A tyrosine on a β-strand of a bovid galectin marks the site considered here, with a methionine and a leucine on neighbouring strands and several basic residues around them. The binder is a 94-residue miniprotein. All structures and outcomes below are computed rather than measured, and reflect a model's assessment of the interface.

Target sequence: MGIIKSPPRARPVPFTGMIEGGLQDGHKITVMGRVLSTGESRFSVNFQMDHTDHEIAFHFNPRFEEGRYVVCNTKQLGKWGPEERKMQMPFQKGSLFEICFEVESSAFKVMVNKNIFLYYVHRVPFYQLNAISVKGGVHLSYISFQI

Starting binder sequence: MKFDVEADLVPLEGKADVASMKEVLASMGFKIKLKSEDDDDDDDDKELDAEITITADDDDDLREILRERLEHFDENGIEVDFNKIEEEDDDDDQ

Folding the sequences together gives this model.
């Protein structure tokens, strides 16, 4: 059990944090922040391997500019697979949010503001994923890693 | 369990200032950390650094406490990054 150890002082976005020992079944990753009112109309949370942006197992990408939906996808060898879209937007510009990602054996379970939002079935093994990144139009207030 | 929490705070949209942030921090039990050369000359809204020790039952309880604190800061126009959270070492002989 533990909280992701962050560097002292600030976690500016874009942010990348290391997950010691990699993801395991039952891990929970909590991200709290605020969607920015202006600027970029997208943000993403990514579970990846730390060496490159070529390998992103789970890209979670709320988009506000084109009908307000969330895109999930996987990037392998620098190439995106087929998108999974959920035509619901649980985030609001200017508002605080909480996202909890729970790693289950078959899928990532995603909760937003304490409500189940979606499941993303694993396309690649998760045990080698050792980094989380946050990019785009958000301010990051809190991030933790729990078992 | 006791957790040492550090935070960076900035006023949002010009609706809060350093003085009002200090009042909110004090009301919540945060200790403001030393500020260097900011503020006295430039008359700007400034980032504050603050710390608190939180008693919580477990990690889930701590998360909920921090969420409530974040919501309270938000109600007062204050942006927050809880940038350091450490469980205190408890090797007392009780």
């Amino acid at each position: 059990m533990g909280i992701i150890k962050s560097p002292p002082r600030a976690r500016p976005v874009p942010f990348t944090g290391m997950i010691e020992g990699g993801l395991q079944d039952g891990h929970k990753i909590t991200v709290m922040g605020r969607v920015l009112s202006t600027g970029e109309s997208r943000f993403s949370v990514n579970f990846q391997m730390d060496h490159t942006d070529h390998e992103i197992a789970f890209h979670f990408n709320p988009r506000f500019e084109e009908g307000r939906y969330v895109v999930c996808n996987t990037k392998q060898l620098g190439k995106w697979g087929p998108e999974e879209r959920k035509m619901q937007m649980p985030f609001q510009k200017g508002s605080l949010f909480e996202i909890c990602f729970e790693v289950e054996s078959s899928a990532f379970k995603v909760m937003v503001n304490k409500n189940i939002f979606l499941y993303y079935v694993h396309r690649v093994p998760f045990y080698q994923l050792n980094a989380i990144s946050v990019k785009g139009g958000v301010h990051l207030s809190y991030i933790s890693f729990q078992i | 369990m006791k957790f040492d929490v550090e935070a960076d705070l900035v006023p949002l949209e010009g609706k809060a200032d350093v003085a009002s942030m200090k009042e909110v921090l004090a009301s919540m039990g945060f200790k403001i950390k030393l500020k260097s050369e900011d503020d006295d000359d430039d008359d700007d809204d400034k980032e504050l650094d603050a710390e608190i020790t939180i008693t919580a039952d477990d990690d889930d309880d701590l998360r909920e406490i921090l969420r409530e604190r974040l919501e309270h800061f938000d109600e007062n126009g204050i942006e927050v990054d809880f940038n350091k959270i450490e469980e205190e070492d408890d090797d007392d002989d009780q």

The binder's second helix lies across Met32, Leu96 and Tyr142 of the target, while its third strand makes backbone hydrogen bonds to the target's Arg11, His139 and Ser141. Each mutant is made from, and compared with, the best design so far, called the parent. Mutations are always in the binder, and the residues they contact are the target's.

The first mutant combines Asp74→His and Phe82→Tyr. Asp74 forms a salt bridge with Arg34 and touches Leu96, while the Phe82 ring rests against Tyr142. Predicted binding is reduced. His74 touches both partners without the salt bridge, and Tyr82 keeps the old contacts, so either the lost charge pair or the added hydroxyl could be responsible.

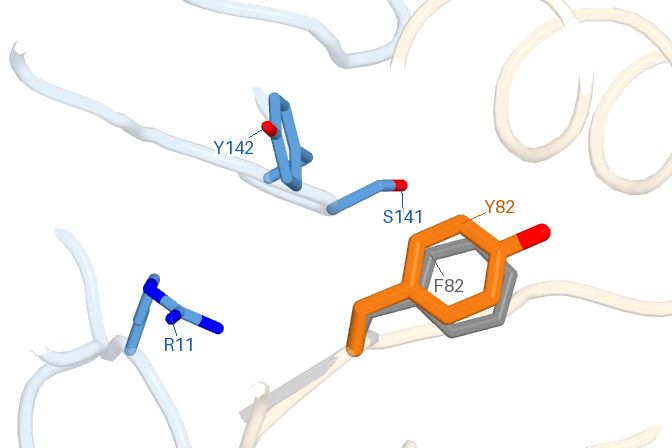
Phe82→Tyr beside target Arg11, Ser141 and Tyr142, with the old side chain gray, the new one orange and target residues blue. Only one of the repeated predictions is pictured each time, with dashes for its possible hydrogen bonds; the text goes by what most predictions agree on, which may be fewer bonds.

Leu62→Val and Leu66→Ser alter two helix leucines, of which only Leu66 steadily meets the target, at Tyr142. This mutant is predicted to bind far worse and cannot be placed reliably. Serine probably leaves the aromatic ring uncovered, although Val62 might also disturb the binder's own packing.

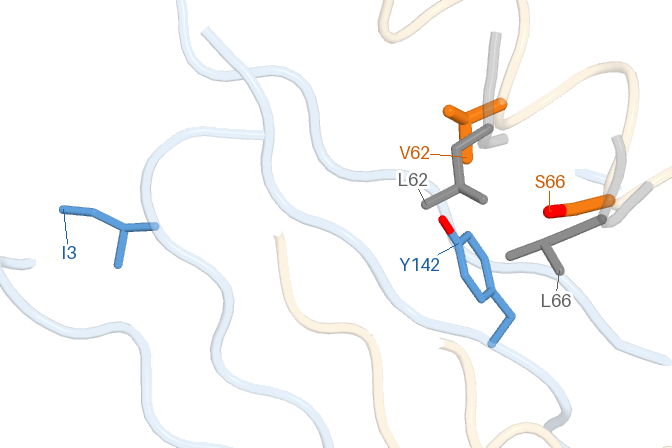
Leu66→Ser and Leu62→Val, with target Ile3 and Tyr142.

Glu6→Trp changes a strand residue with no lasting contact, and Asp81→Tyr one that holds Arg11 through a salt bridge and a hydrogen bond to its backbone. The pair is predicted to weaken binding. Trp6 finds no partner, and Tyr81 lies against Pro12, Leu140 and Ser141, apparently a poor exchange for the polar bonds.

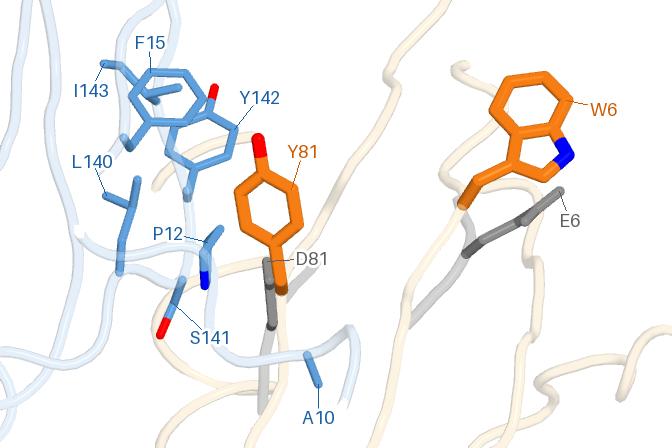
Asp81→Tyr and Glu6→Trp, with target residues including Pro12, Leu140 and Ser141.

Leu66→Ala shortens the side chain resting on Tyr142, while Ile78→Val trims a strand residue that grazes Arg34. Predicted binding is greatly reduced, and no dependable arrangement emerges. As with serine, a small residue at position 66 seems the likelier cause.

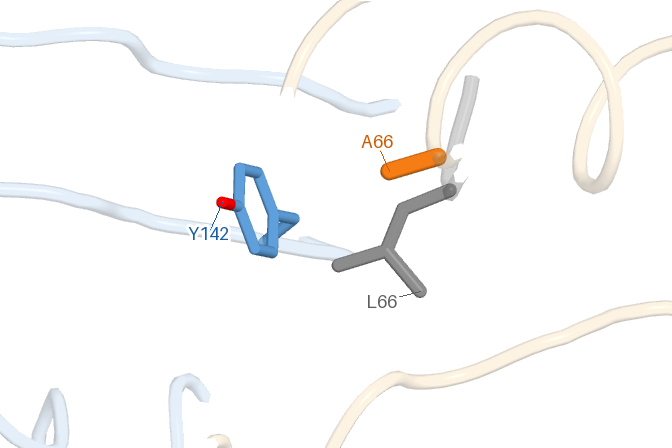
Leu66→Ala beside target Tyr142.

Glu64→Arg reverses a helix charge paired with Lys114, and Asn83→Asp modifies a residue skimming the target's N-terminal loop. The result is a poorer predicted binder. Arg64 has no stable partner, Asp83 only brushes Ala10 and Arg11, and the binder's Leu70 leaves Leu96. Losing the salt bridge plausibly contributes.

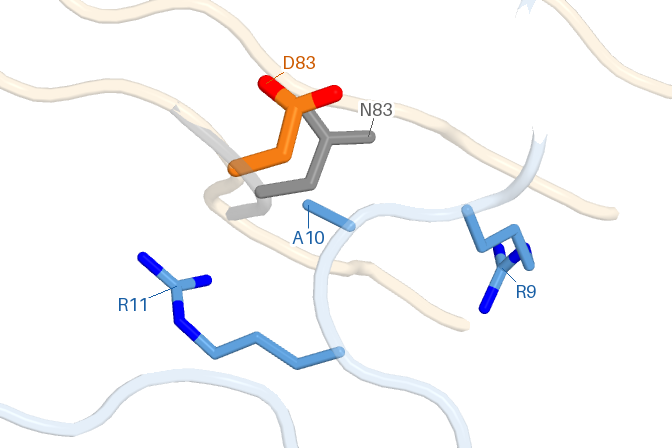
Asn83→Asp near target Arg9, Ala10 and Arg11.

Asp8→Asn and Leu66→Asn replace residues touching Arg9 and Tyr142, respectively. The mutant is predicted to bind more weakly. The binder shifts, with Asn8 also reaching Ala10 and Asn66 still against Tyr142, which the binder's Arg63 no longer touches. Asparagine, closer to leucine in size, may fill this space better than serine or alanine while remaining too polar.

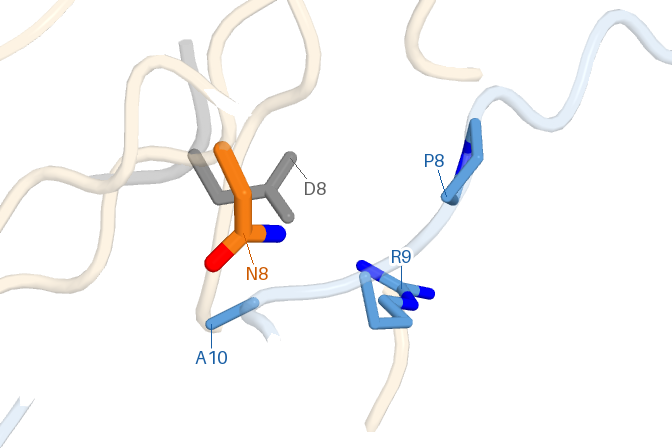
Asp8→Asn near target Pro8, Arg9 and Ala10.

In the helix, Asp59→Gly removes a side chain touching Met1, and Arg67→His replaces one lying against Met32 and the similarly charged Lys114. Together they are predicted to weaken binding. His67 keeps Met32 and hydrogen-bonds to Glu98, which looks reasonable, so the cost may come from glycine, which makes little contact and tends to destabilize helices.

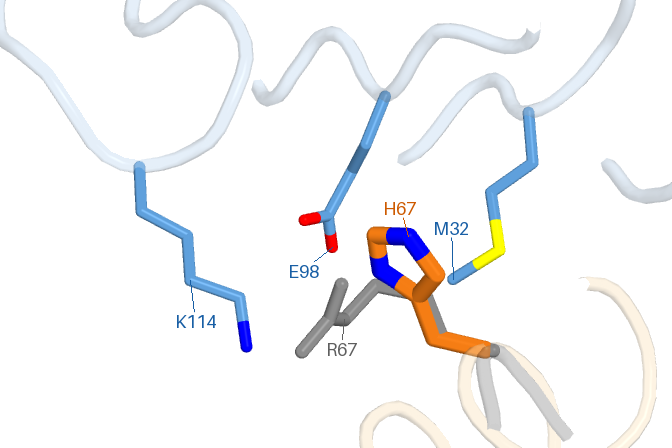
Arg67→His among target Met32, Glu98 and Lys114.

Leu12→Asp affects a loop residue at the fringe of Arg34, and Ile85→Val a strand residue touching Ile3 and Tyr142. Predicted binding is reduced. In the shifted complex Asp12 has no steady partner, Val85 retains only Tyr142, and the binder's Arg63 leaves that ring. The longer isoleucine may help seat this end of the strand.

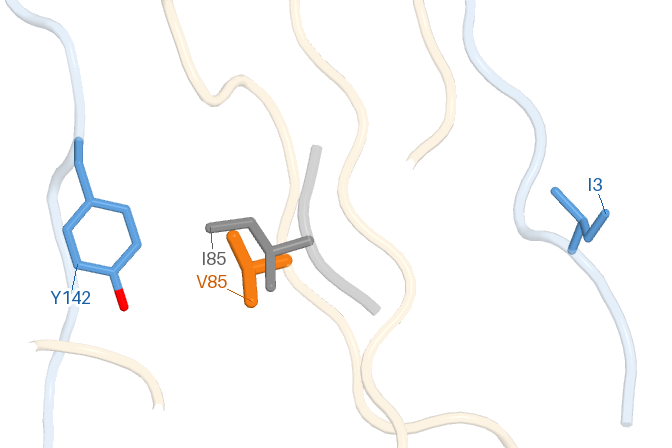
Ile85→Val beside target Ile3 and Tyr142.

Leu62→Val is next paired with Leu70→Asp, at a helix position nestled among Met32, Leu96 and Ser141. This is a much poorer predicted binder, with no convincing placement. Burying a carboxylate against nonpolar side chains is probably costly, though the effect of Val62 cannot be separated.

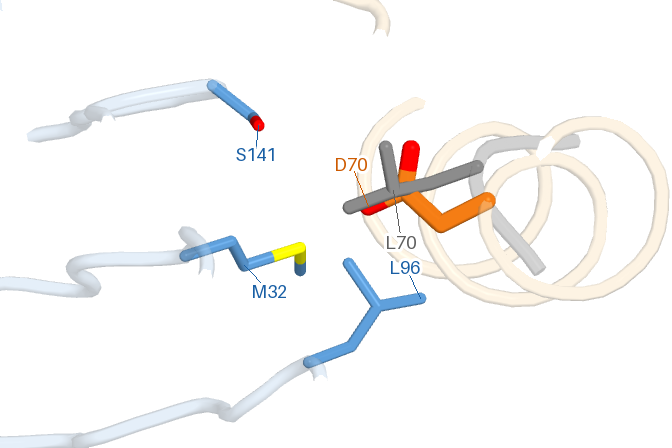
Leu70→Asp superimposed on the parent's pose, with target Met32, Leu96 and Ser141.

Glu64→Asp shortens the partner of Lys114, and Val80→His changes a residue whose backbone bonds to His139 and Ser141. The mutant is predicted to bind far more weakly, and its position is uncertain. A bulky, polar ring may keep the strand from approaching closely enough to form those bonds.

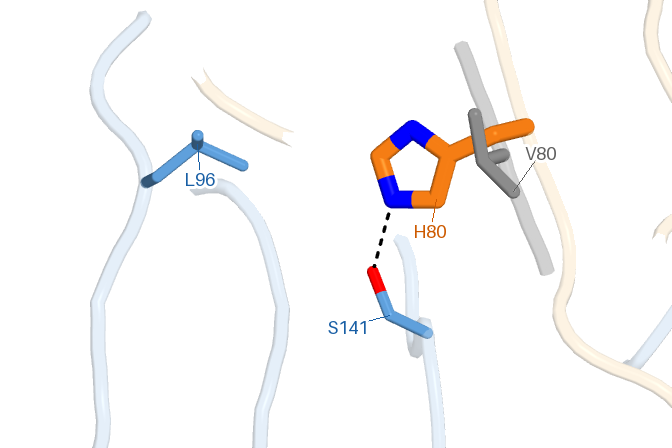
Val80→His near target Leu96 and Ser141.

Val80→Ile and Asp81→Ile alter the same strand position and its neighbour, the partner of Arg11. Predicted binding is sharply reduced. The binder moves, Ile80 bonds to Ser141 but not His139, and Ile81 merely grazes Leu140 and Ser141. The loss of polar links along the strand is a likely explanation.

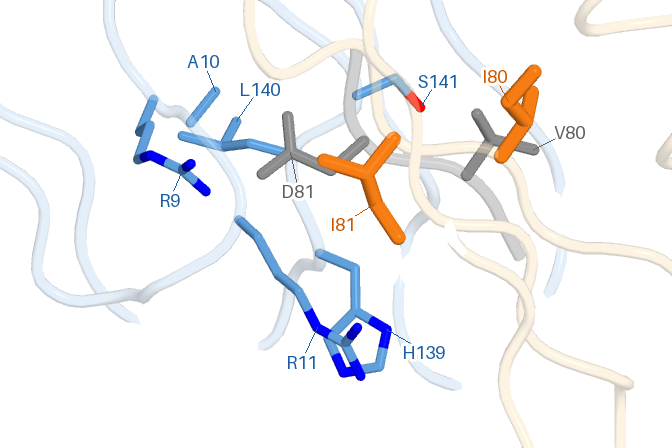
Asp81→Ile and Val80→Ile, with target residues including Arg11, His139 and Ser141.

Asp49→Gln changes a strand residue in marginal contact with Arg9, while Leu70→Trp enlarges the one facing Met32, Leu96 and Ser141. The mutant is predicted to bind worse. Trp70 adds Gly33, Phe97 and a hydrogen bond to Ser141, but the binder's Arg63 and Arg67 both lose Met32, and Arg63 also loses Tyr142. The indole may wedge the helix away from the sheet.

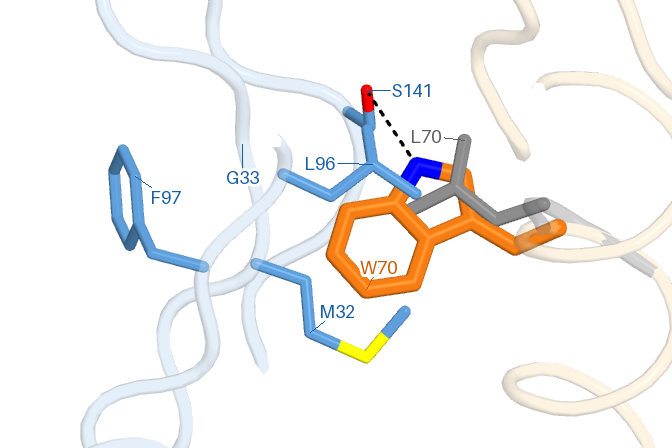
Leu70→Trp among target Met32, Gly33, Leu96, Phe97 and Ser141.

Asp74→Gln neutralizes the partner of Arg34, and Asn83→Ser shortens a residue loosely touching the target's N-terminal loop. They are predicted to weaken binding greatly. No trustworthy complex results, so contacts cannot explain the size of the loss, though the missing charge may play a part.

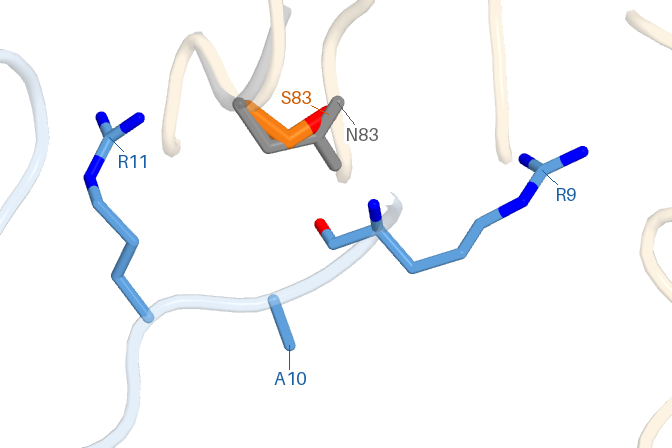
Asn83→Ser superimposed on the parent's pose, with target Arg9, Ala10 and Arg11.

Arg67→Glu reverses the charge beside Met32 and Lys114, and Val80→Ile enlarges the residue bonded to His139 and Ser141. The mutant is predicted to bind much worse and has no well-defined position. Glutamate might be repelled by the target's Glu98, but Ile80, now present in two large losses, is also suspect.

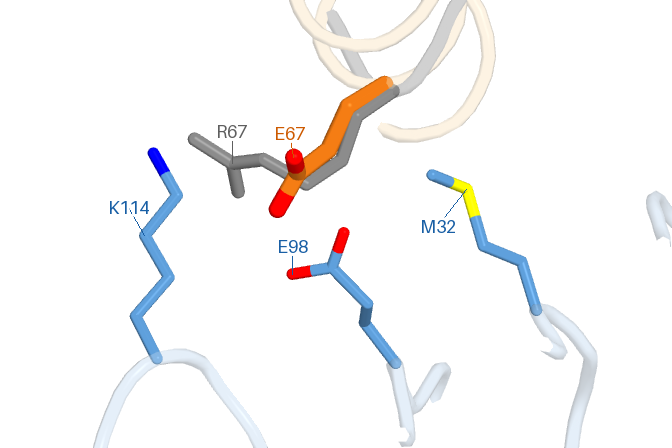
Arg67→Glu superimposed on the parent's pose, with target Met32, Glu98 and Lys114.

Asp8→Thr replaces a residue touching Arg9, and Arg67→Phe the arginine beside Met32 and Lys114. Predicted binding is improved, and this mutant succeeds the starting design as parent. Thr8 scarcely reaches Arg9, whereas Phe67 spreads over Met32, Leu96, Phe97 and Glu98. The ring probably helps by covering nonpolar surface and removing the repulsion from Lys114, even though the binder's Glu64 loses its salt bridge and Leu70 gives up Met32.

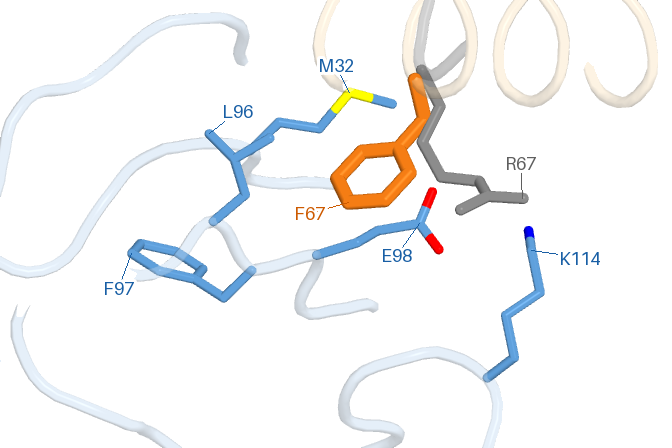
Arg67→Phe among target Met32, Leu96, Phe97, Glu98 and Lys114.

Glu47→Asp shortens a strand residue that grazes Arg9, and Asp74→Tyr replaces one that in the new parent touches only Leu96. Predicted binding is essentially unchanged, and the parent is kept. Tyr74 meets Arg34 and Leu96 and bonds to the Gly94 backbone, but the binder's Asp81 loses its salt bridge to Arg11, so gains and losses may cancel.

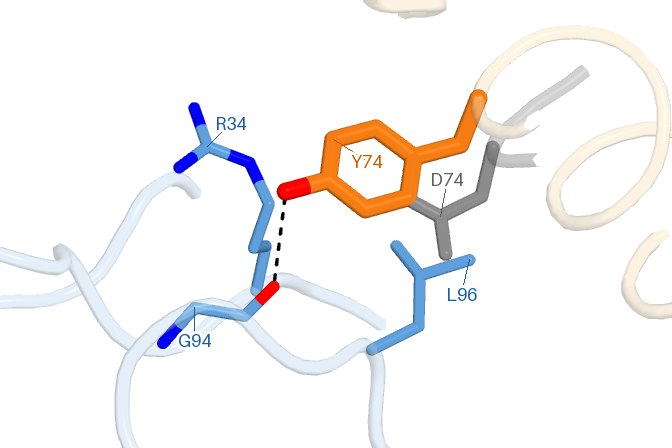
Asp74→Tyr beside target Arg34, Gly94 and Leu96.

Phe67→Val and Asp81→Ser shrink the ring over Met32 and Leu96 and the acid paired with Arg11. The result is a far poorer predicted binder. In the displaced complex Val67 reaches only Met32, and Ser81 bonds to His139 and the Leu140 backbone instead of Arg11. Lost coverage and lost charge pairing probably both matter.

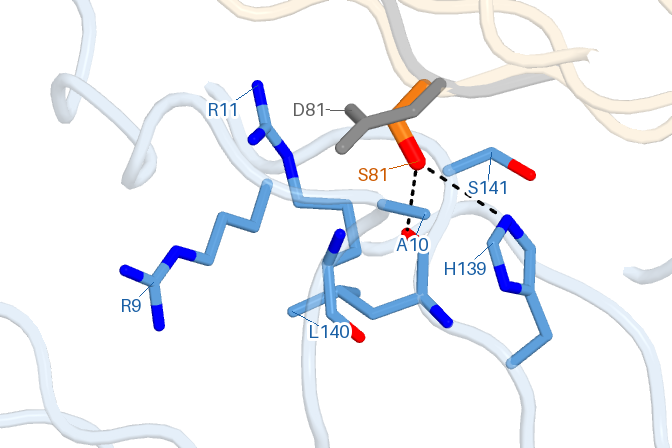
Asp81→Ser, with target residues including Arg11, His139 and Leu140.

Arg63→Lys changes a helix residue that hydrogen-bonds to Thr30 and Gln146 and lies along Met32 and Tyr142, while Asp74→His changes the one touching Leu96. This mutant is predicted to bind more tightly and becomes the parent. Lys63 preserves the arginine's contacts, and His74 adds Arg34 and a hydrogen bond to the Gly94 backbone, although neither mutation is tested alone. The earlier loss with His74 may reflect the accompanying Tyr82, or the sacrifice of a salt bridge to Arg34 that Asp74 no longer makes in the Phe67 background.

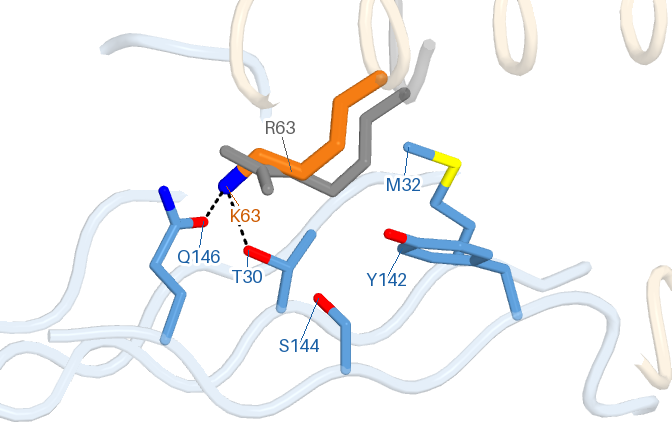
Arg63→Lys among target Thr30, Met32, Tyr142, Ser144 and Gln146.

The best design overall therefore carries Asp8→Thr, Arg63→Lys, Arg67→Phe and Asp74→His. It is a better predicted binder than the starting design, and its interface is modelled with confidence.

Final binder sequence: MKFDVEATLVPLEGKADVASMKEVLASMGFKIKLKSEDDDDDDDDKELDAEITITADDDDDLKEILFERLEHFHENGIEVDFNKIEEEDDDDDQ

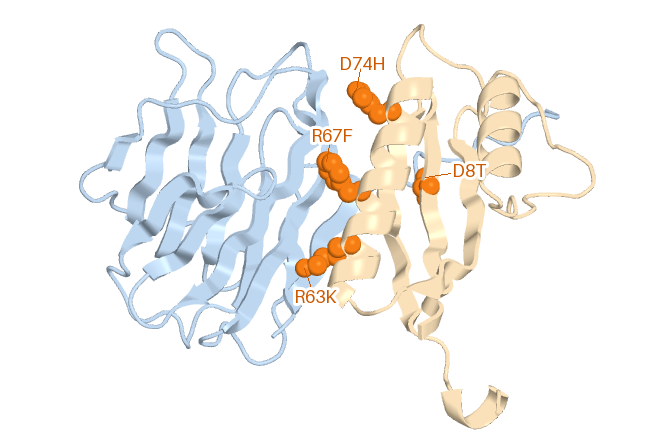
The final complex, with the target pale blue, the binder pale orange and side chains that differ from the start as orange spheres.

Because every mutant carries two mutations, preferences at single positions remain inferences. On the binder's helix, the predictions favor a closely fitted nonpolar face: Leu66 against the target's Tyr142, Phe67 across Met32 and Leu96, and Leu70 against Leu96 and Ser141. Flanking this face, they favor side chains that both pack and hydrogen-bond, with Lys63 reaching Thr30 and Gln146, and His74 reaching Arg34 and Gly94.

On the binder's third strand, the favored design keeps the backbone bonds of Val80 and Phe82, the acids Glu79 and Asp81 opposite the target's Arg34 and Arg11, and Phe82 and Ile85 against Tyr142. The predictions disfavor small or polar residues at binder position 66, valine or polar residues at 67, an acid or a very large ring at 70, enlargement of Val80, and removal of the charge at 81. Added contacts appear to help only when the helix and strand both stay seated.